# Fitting a nanobody to Streptomyces NusB

How does a binder cover an oily patch bordered by charge? This site on the antitermination factor NusB, possibly one domain of the full protein, sets exposed aromatic and aliphatic side chains among acids, bases and amides. Burying the oily groups pays, but polar groups buried with them need partners to replace water.

Target sequence: MAARNKARKRAFQILFEADQRGESVQSVLADWVRHSRTDDRQPPVGEFTMELVEGYAQYADRIDDLIVTYAVDWEIDRMPVVDRNILRLGAYELIWLDETPEPW

Starting nanobody: EVQLVESGGGLVQPGGSLRLSCAASGGTFSYYTYGWFRQAPGKEREFVAAINEYYGLTAYADSVKGRFTISADNSKNTAYLQMNSLKPEDTAVYYCAKEDLLSPDDWGQGTLVTVSS

Predicted structure:
Amino acid sequence: MAARNKARKRAFQILFEADQRGESVQSVLADWVRHSRTDDRQPPVGEFTMELVEGYAQYADRIDDLIVTYAVDWEIDRMPVVDRNILRLGAYELIWLDETPEPW
Amino acid sequence: EVQLVESGGGLVQPGGSLRLSCAASGGTFSYYTYGWFRQAPGKEREFVAAINEYYGLTAYADSVKGRFTISADNSKNTAYLQMNSLKPEDTAVYYCAKEDLLSPDDWGQGTLVTVSS
């Protein structure tokens, strides 16, 4: 599996956790970093995962506005939690990430 | 509409264990996120744990990490919360919910957990 796919999955898990806990994605990322340094069973949080989460955080309000504007028949709060966070991460990568997409 | 039935609550001594069950009926179980929330007397309802079995995702409140484990059995349309090393501060009514943090779709009736000597 490509390293970027693992990083996207980890970023998505952070967004999911933040959504469920009602916490900021930055707070949850900090928890993951702290736990990876104190629990050898937790893998390190990679640079691309941090870039995705921090980058998403910069545009979070604009991303949710886009989702609300263009989502057919759904309010973002009524969307399944997995679906809205897939859209959040995907929108960040598509619109604001300053990198050429890697092949899958 | 999906209906949720909680069970497994009770009185237990500190350090003890309980397993809560959340049985879902009347809808699709496997795609959605199910969570446990709790409300102690005089406090706001707080998040405990959530699982999405389809995507292999879990989340836990910091106060329960390492002590509680959420799981699901899609063949039985049931989510479970294994609670170990229980403390008096875990005393609360525990609620199961489908997709509940931002826009609750369905609610369980709650099951009381009392941790007391």
């Amino acid at each position: 599996m490509a390293a970027r796919n693992k990083a996207r999955k980890r970023a998505f898990q952070i967004l999911f956790e933040a959504d469920q806990r009602g916490e900021s994605v930055q707070s949850v990322l900090a928890d993951w970093v702290r736990h990876s340094r104190t629990d050898d069973r937790q893998p390190p949080v990679g640079e691309f995962t941090m870039e995705l989460v921090e980058g998403y955080a910069q545009y979070a309000d604009r991303i949710d506005d886009l989702i609300v504007t263009y989502a057919v028949d759904w309010e973002i709060d009524r969307m399944p939690v997995v679906d809205r966070n897939i859209l959040r991460l995907g929108a960040y990568e598509l619109i604001w990430l300053d990198e050429t997409p890697e092949p899958w | 509409e999906v209906q949720l039935v909680e069970s497994g609550g009770g009185l237990v001594q500190p350090g003890g264990s309980l397993r809560l069950s959340c049985a879902a009926s009347g809808g699709t179980f496997s795609y959605y996120t199910y969570g446990w929330f709790r409300q102690a007397p005089g406090k706001e309802r707080e998040f405990v744990a959530a699982i999405n079995e389809y995507y292999g995702l879990t989340a836990y409140a910091d106060s329960v990490k390492g002590r509680f484990t959420i799981s699901a059995d899609n063949s039985k349309n049931t989510a479970y919360l294994q609670m170990n090393s229980l403390k008096p501060e875990d005393t609360a009514v525990y609620y199961c919910a489908k997709e509940d943090l931002l826009s609750p779709d369905d609610w369980g009736q709650g099951t009381l957990v009392t941790v007391s000597s």

All structures and binding effects here are predictions from modelled interfaces, not measurements. Numbering runs sequentially along each chain, without an antibody scheme. Every swap is in the nanobody, and each variant is compared with the baseline, the best design so far.

## Y55W and L57F

Is Y55W with L57F a gain-of-affinity pair? No, predicted affinity falls sharply. In CDR2, Y55 rests on target V82, and L57 on target F12, Q13 and F16. The variant has no reliable pose. Enlarging both residues may crowd the patch, but neither swap is isolated.

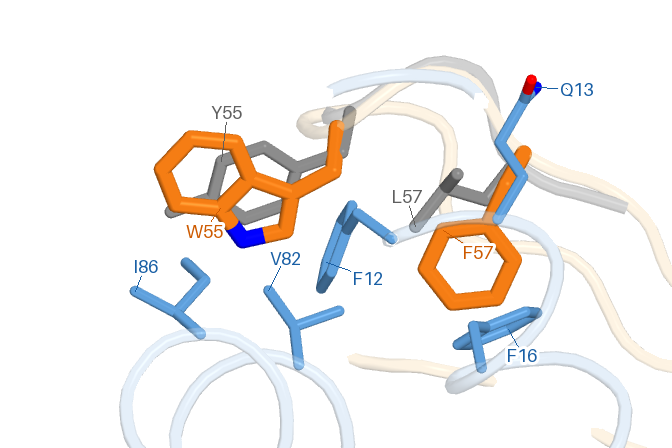
Y55W and L57F overlaid on the baseline pose near target F12, F16 and V82, with old side chains gray, new ones orange and target residues blue. Here and below, any dashes link polar atoms that lie close in one sampled model; the text counts only contacts that most of the models share.

## Y31R and L101Q

Assume Y31R and L101Q are introduced. Is binding predicted to drop? Yes. CDR1's Y31 lies against target P80 and D83 and hydrogen-bonds to D83. Arginine finds no lasting partner, despite that acid's opposite charge. In CDR3, L101 only grazes target Q20 and glutamine makes no stable contact, so losing tyrosine is the likelier cost.

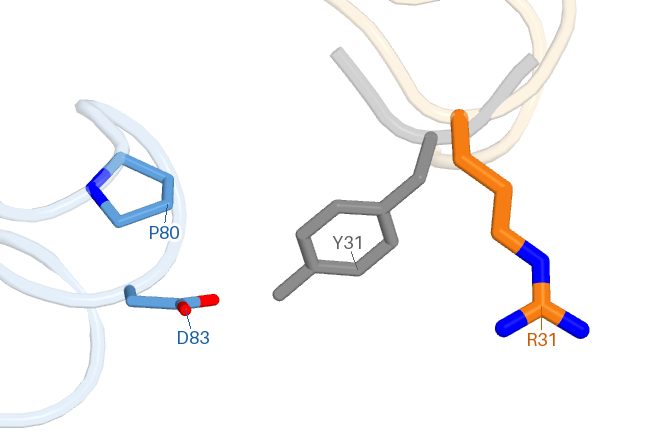
Y31R beside target P80 and D83.

## Y31F and G56L

Does binding survive Y31F and G56L intact? No, it is predicted to weaken. Phenylalanine keeps the ring but loses steady contact with target P80 and D83, suggesting that the hydroxyl holds the ring in place. CDR2 position 56 merely brushes target Q13 either way, though replacing glycine could also strain the loop.

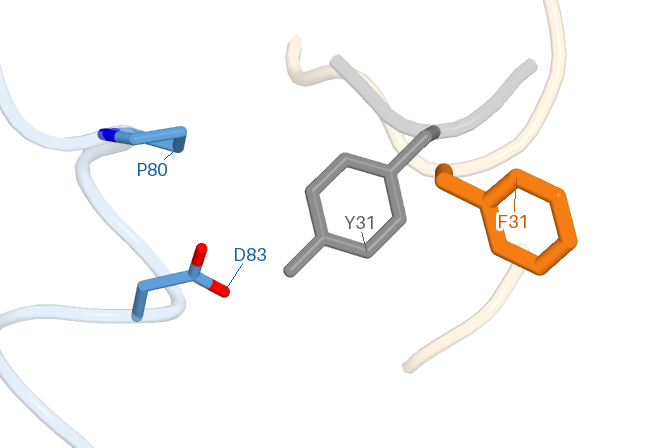
Y31F beside target P80 and D83.

## Y55F and L57D

Do Y55F and L57D raise affinity? No, computed affinity plunges, and no convincing pose remains. Y55F removes a hydroxyl from the residue against target V82. L57D puts a charge where leucine covers target F12 and F16, probably the costlier change because burial strips a carboxylate of water.

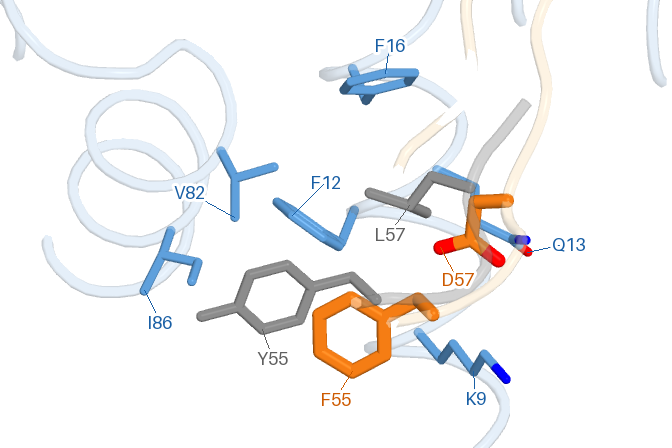
Y55F and L57D overlaid on the baseline pose near target F12, F16 and V82.

## N52G and Y55L

Suppose N52G and Y55L are made. Is binding expected to drop? Yes, steeply. Both original CDR2 residues touch target V82, and the variant cannot be placed with confidence. Trimming both may leave that valine uncovered, and glycine may loosen the loop.

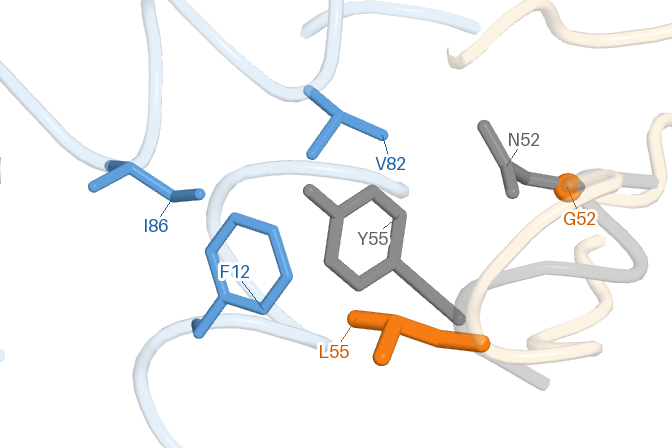
N52G and Y55L overlaid on the baseline pose near target F12, V82 and I86.

## Y32F and A59Y

Does binding withstand Y32F and A59Y? No, it weakens greatly in the prediction, and the pose becomes uncertain. CDR1's Y32 touches target P80, while CDR2's A59 sits against target F16 and E17. Tyrosine may not fit alanine's space, although the lost hydroxyl at 32 could also matter.

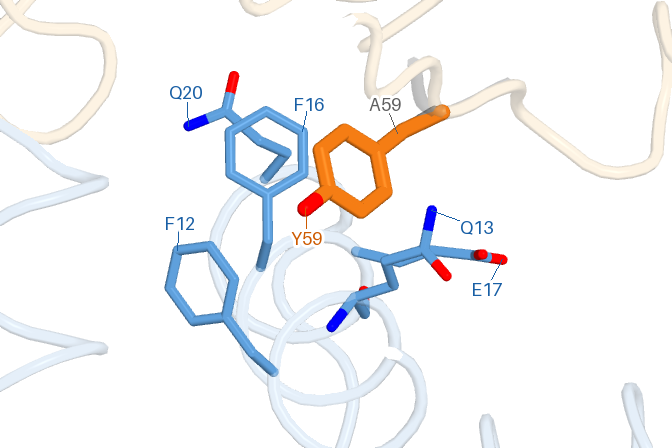
A59Y near target F16, E17 and Q20.

## Y32E and L57I

Is Y32E with L57I a gain for affinity? No, predicted affinity is far lower, with no dependable pose. Glutamate replaces a ring against target P80 with a charge, plausibly a poor trade beside nonpolar proline. Isoleucine is the milder change, keeping an oily residue at the position facing target F12 and F16.

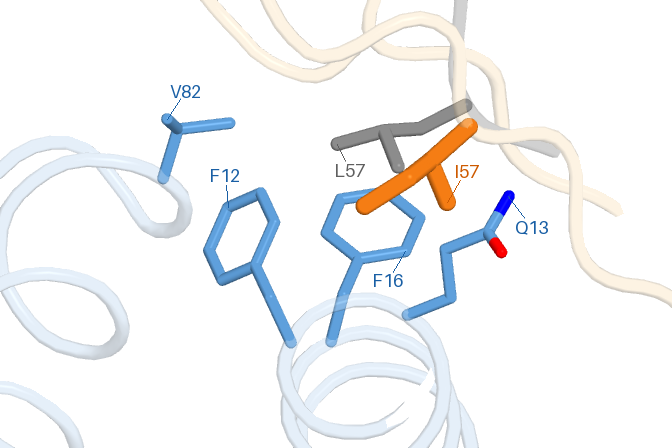
L57I near target F12, Q13 and F16.

## T33I and Y55F

Assume T33I and Y55F are introduced. Is binding predicted to drop? Yes, severely. CDR1's T33 contacts target F16 and Y55 contacts target V82. Both swaps add hydrophobicity, yet no trustworthy pose emerges. The contacts do not reveal why.

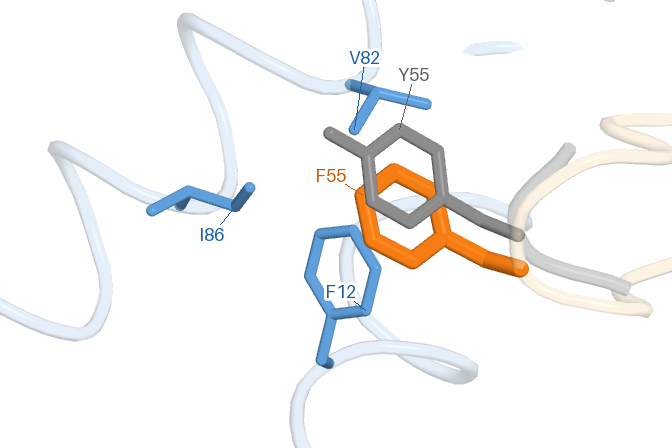
Y55F overlaid on the baseline pose near target F12, V82 and I86.

## L57I and L101Y

Does binding survive L57I and L101Y intact? Yes, it is predicted to stay about level, and the baseline is unchanged. Isoleucine covers target F12, Q13 and F16 as leucine does, which points to Y32E in the earlier pairing. Y101 finds no steady partner. Elsewhere, Y31 stops packing against target D83, and framework D62 trades its salt bridge with target R21 for a hydrogen bond to target H35.

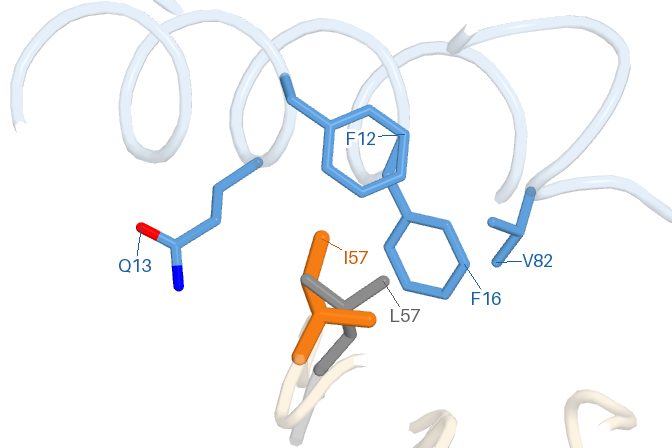
L57I against target F12, Q13 and F16.

## E99T and L101N

Is E99T with L101N a gain-of-affinity pair? Yes, predicted affinity improves, and this variant becomes the baseline. CDR3's E99 touches target P80 and hydrogen-bonds to the target V81 backbone. T99 instead hydrogen-bonds to target Q20 through side chain and backbone, while N101 reaches target R78.

The nanobody's D100 now lies on target P80 and forms a backbone hydrogen bond with target R84, and N52 shifts from target V82 to F16. CDR3 seems to settle into a better polar fit, though neither swap alone can take credit.

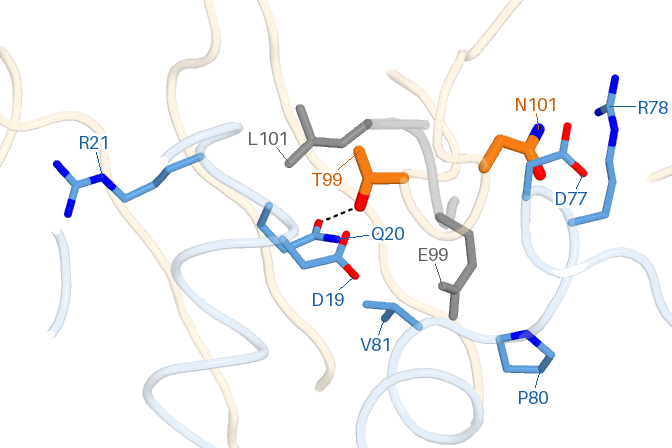
E99T and L101N near target Q20, R78, P80 and V81.

## Y31K and N52G

Suppose Y31K and N52G are made. Is binding expected to drop? Yes. Like arginine, lysine fails to keep tyrosine's hold on target P80 and D83, so positive charge appears to be no substitute. Glycine also gives up most of N52's contact with target F16.

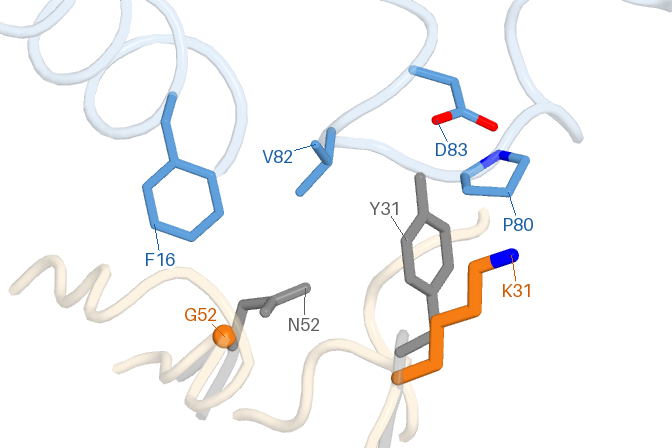
Y31K and N52G near target F16, P80 and D83.

## Y31F and D100S

Does binding hold up under Y31F and D100S? No, the predicted loss is large, and the pose is unreliable. Y31F removes the hydroxyl that bonds to target D83. D100S shortens a residue that touches target P80 and hydrogen-bonds to the target V81 backbone. Neighbouring anchors are probably weakened together.

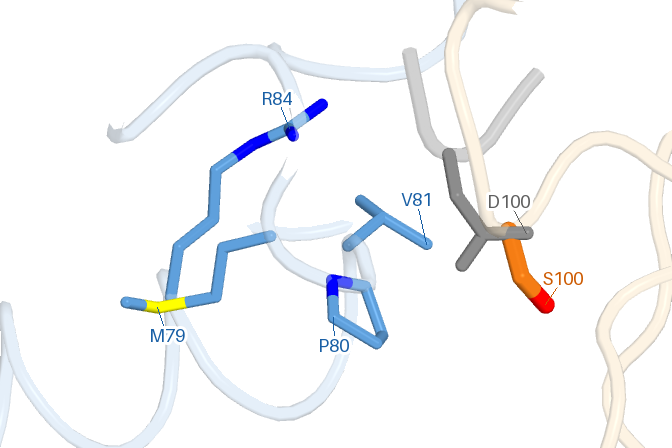
D100S near target P80, V81 and R84.

## T33S and L102H

Do T33S and L102H raise affinity? Yes, computed affinity rises, and both join the baseline. In CDR3, L102 lies against target D77 and R84. Histidine retains that packing and adds hydrogen bonds to target D19 and R84, plausibly suiting this charged corner better. Serine only skims target F16 and V81, where threonine packs, and N52 regains target V82. Histidine looks like the source of the gain, but is not tested alone.

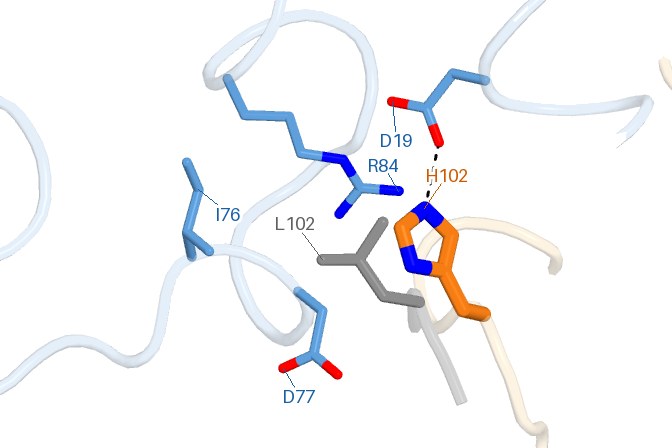
L102H among target D19, D77 and R84.

## D100R and H102Y

Assume D100R and H102Y are introduced. Is binding predicted to drop? Yes, heavily, and no credible pose remains. Arginine replaces the acceptor for the target V81 backbone with a positive charge near target R84. Tyrosine may be too long to reproduce histidine's bonds to target D19 and R84.

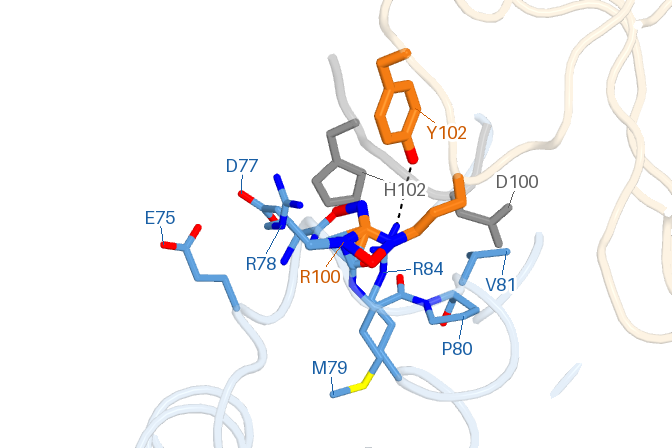
D100R and H102Y near target D77, V81 and R84.

## Y55I and L57F

Does binding survive Y55I and L57F intact? Yes, and it is predicted to improve, making this the baseline. Y55 here touches target F12, V82 and I86. Isoleucine keeps F12 and V82 and exchanges I86 for F16. F57 retains leucine's partners and extends to target K9. H102 gains a backbone-to-backbone hydrogen bond with target D77, while N52 leaves target V82.

L57F fares badly alongside Y55W, so a compact neighbour may leave room for its ring. CDR1 and CDR3 have also changed since then, which clouds the comparison.

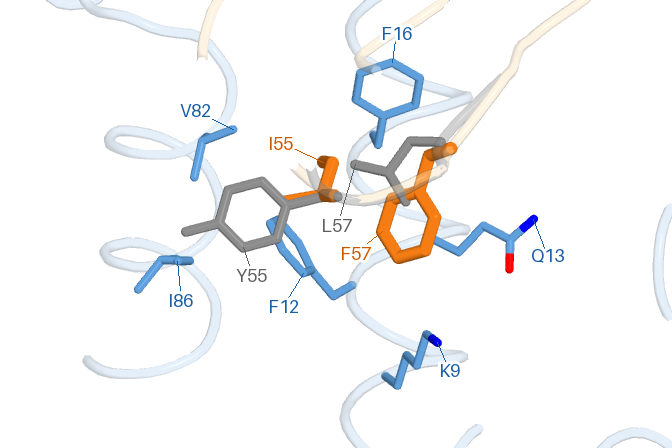
Y55I and L57F against target K9, F12, F16 and V82.

## F57I and N101W

Is F57I with N101W a gain for affinity? No, predicted affinity drops sharply. Isoleucine loses target K9, and N52 and I55 both slip off target F16. New contacts do not compensate: W101 packs against target R78 and M79, where asparagine only brushes D77 and R78, and D62 gains a salt bridge with target R34. Isoleucine at 57 appears tolerable beside Y55, so either I55 needs a larger neighbour or tryptophan disturbs the fit.

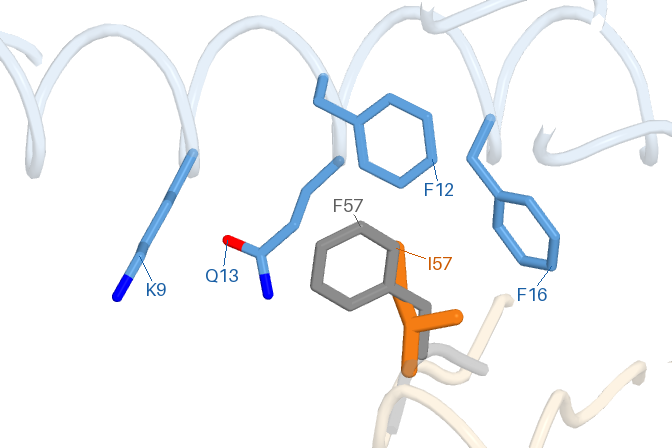
F57I near target K9, F12, Q13 and F16.

## Y32I and A59G

Suppose Y32I and A59G are made. Is binding expected to drop? Yes, by a wide margin, with the pose left in doubt. The swaps remove the ring against target P80 and the methyl against target E17. Either loss could loosen the fit.

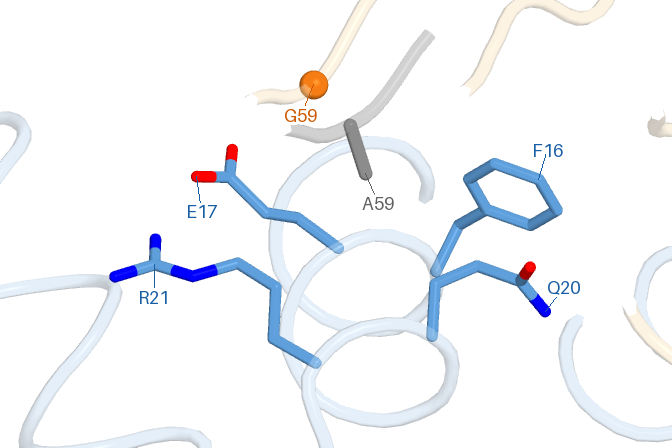
A59G near target F16 and E17.

## T99Q and D100W

Does binding survive T99Q and D100W intact? No, predicted binding is much weaker, and no firm pose is found. Glutamine may overshoot threonine's hydrogen bond to target Q20. Bulky tryptophan cannot copy aspartate's side-chain bond to the target V81 backbone.

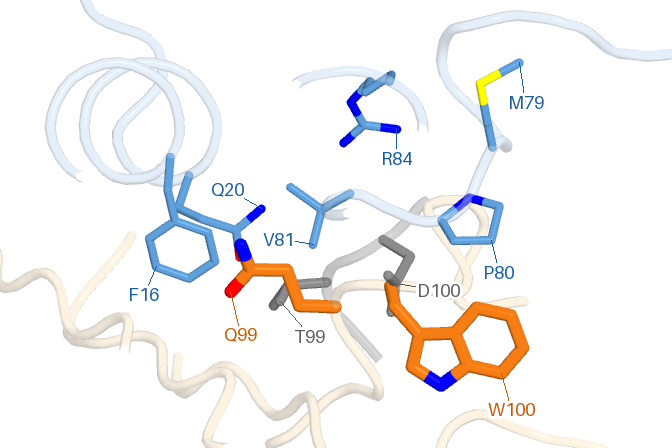
T99Q and D100W overlaid on the baseline pose near target Q20, V81 and R84.

## What this target wants

The best design carries T33S, Y55I, L57F, E99T, L101N and L102H. It has a confidently modelled interface and is predicted to bind far better than the start.

Final nanobody: EVQLVESGGGLVQPGGSLRLSCAASGGTFSYYSYGWFRQAPGKEREFVAAINEYIGFTAYADSVKGRFTISADNSKNTAYLQMNSLKPEDTAVYYCAKTDNHSPDDWGQGTLVTVSS

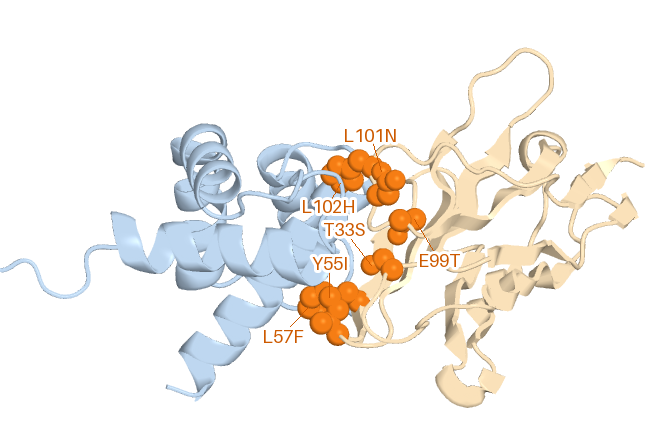
The final complex, with the target pale blue, the nanobody pale orange and changed side chains as orange spheres.

The predictions favor compact, oily I55 beside aromatic F57 over target F12, F16 and V82. They favor tyrosines at 31 and 32 against target P80, with Y31 also bonding to target D83. CDR3 does best with modestly sized polar residues: T99 for target Q20, D100 for the target V81 backbone, and H102 for target D19, D77 and R84.

N52 and small A59 complete the CDR2 surface. In the framework, which is never varied, F47 covers target Q20 and R21, while D62 and K65 form salt bridges with target R21 and E17.

Because every variant pairs swaps, the cautions are inferences. The predictions argue against replacing Y31, Y32 or D100, putting an acid at 57, trimming 52 or 59 to glycine, and adding large side chains at 59 or 99 to 101.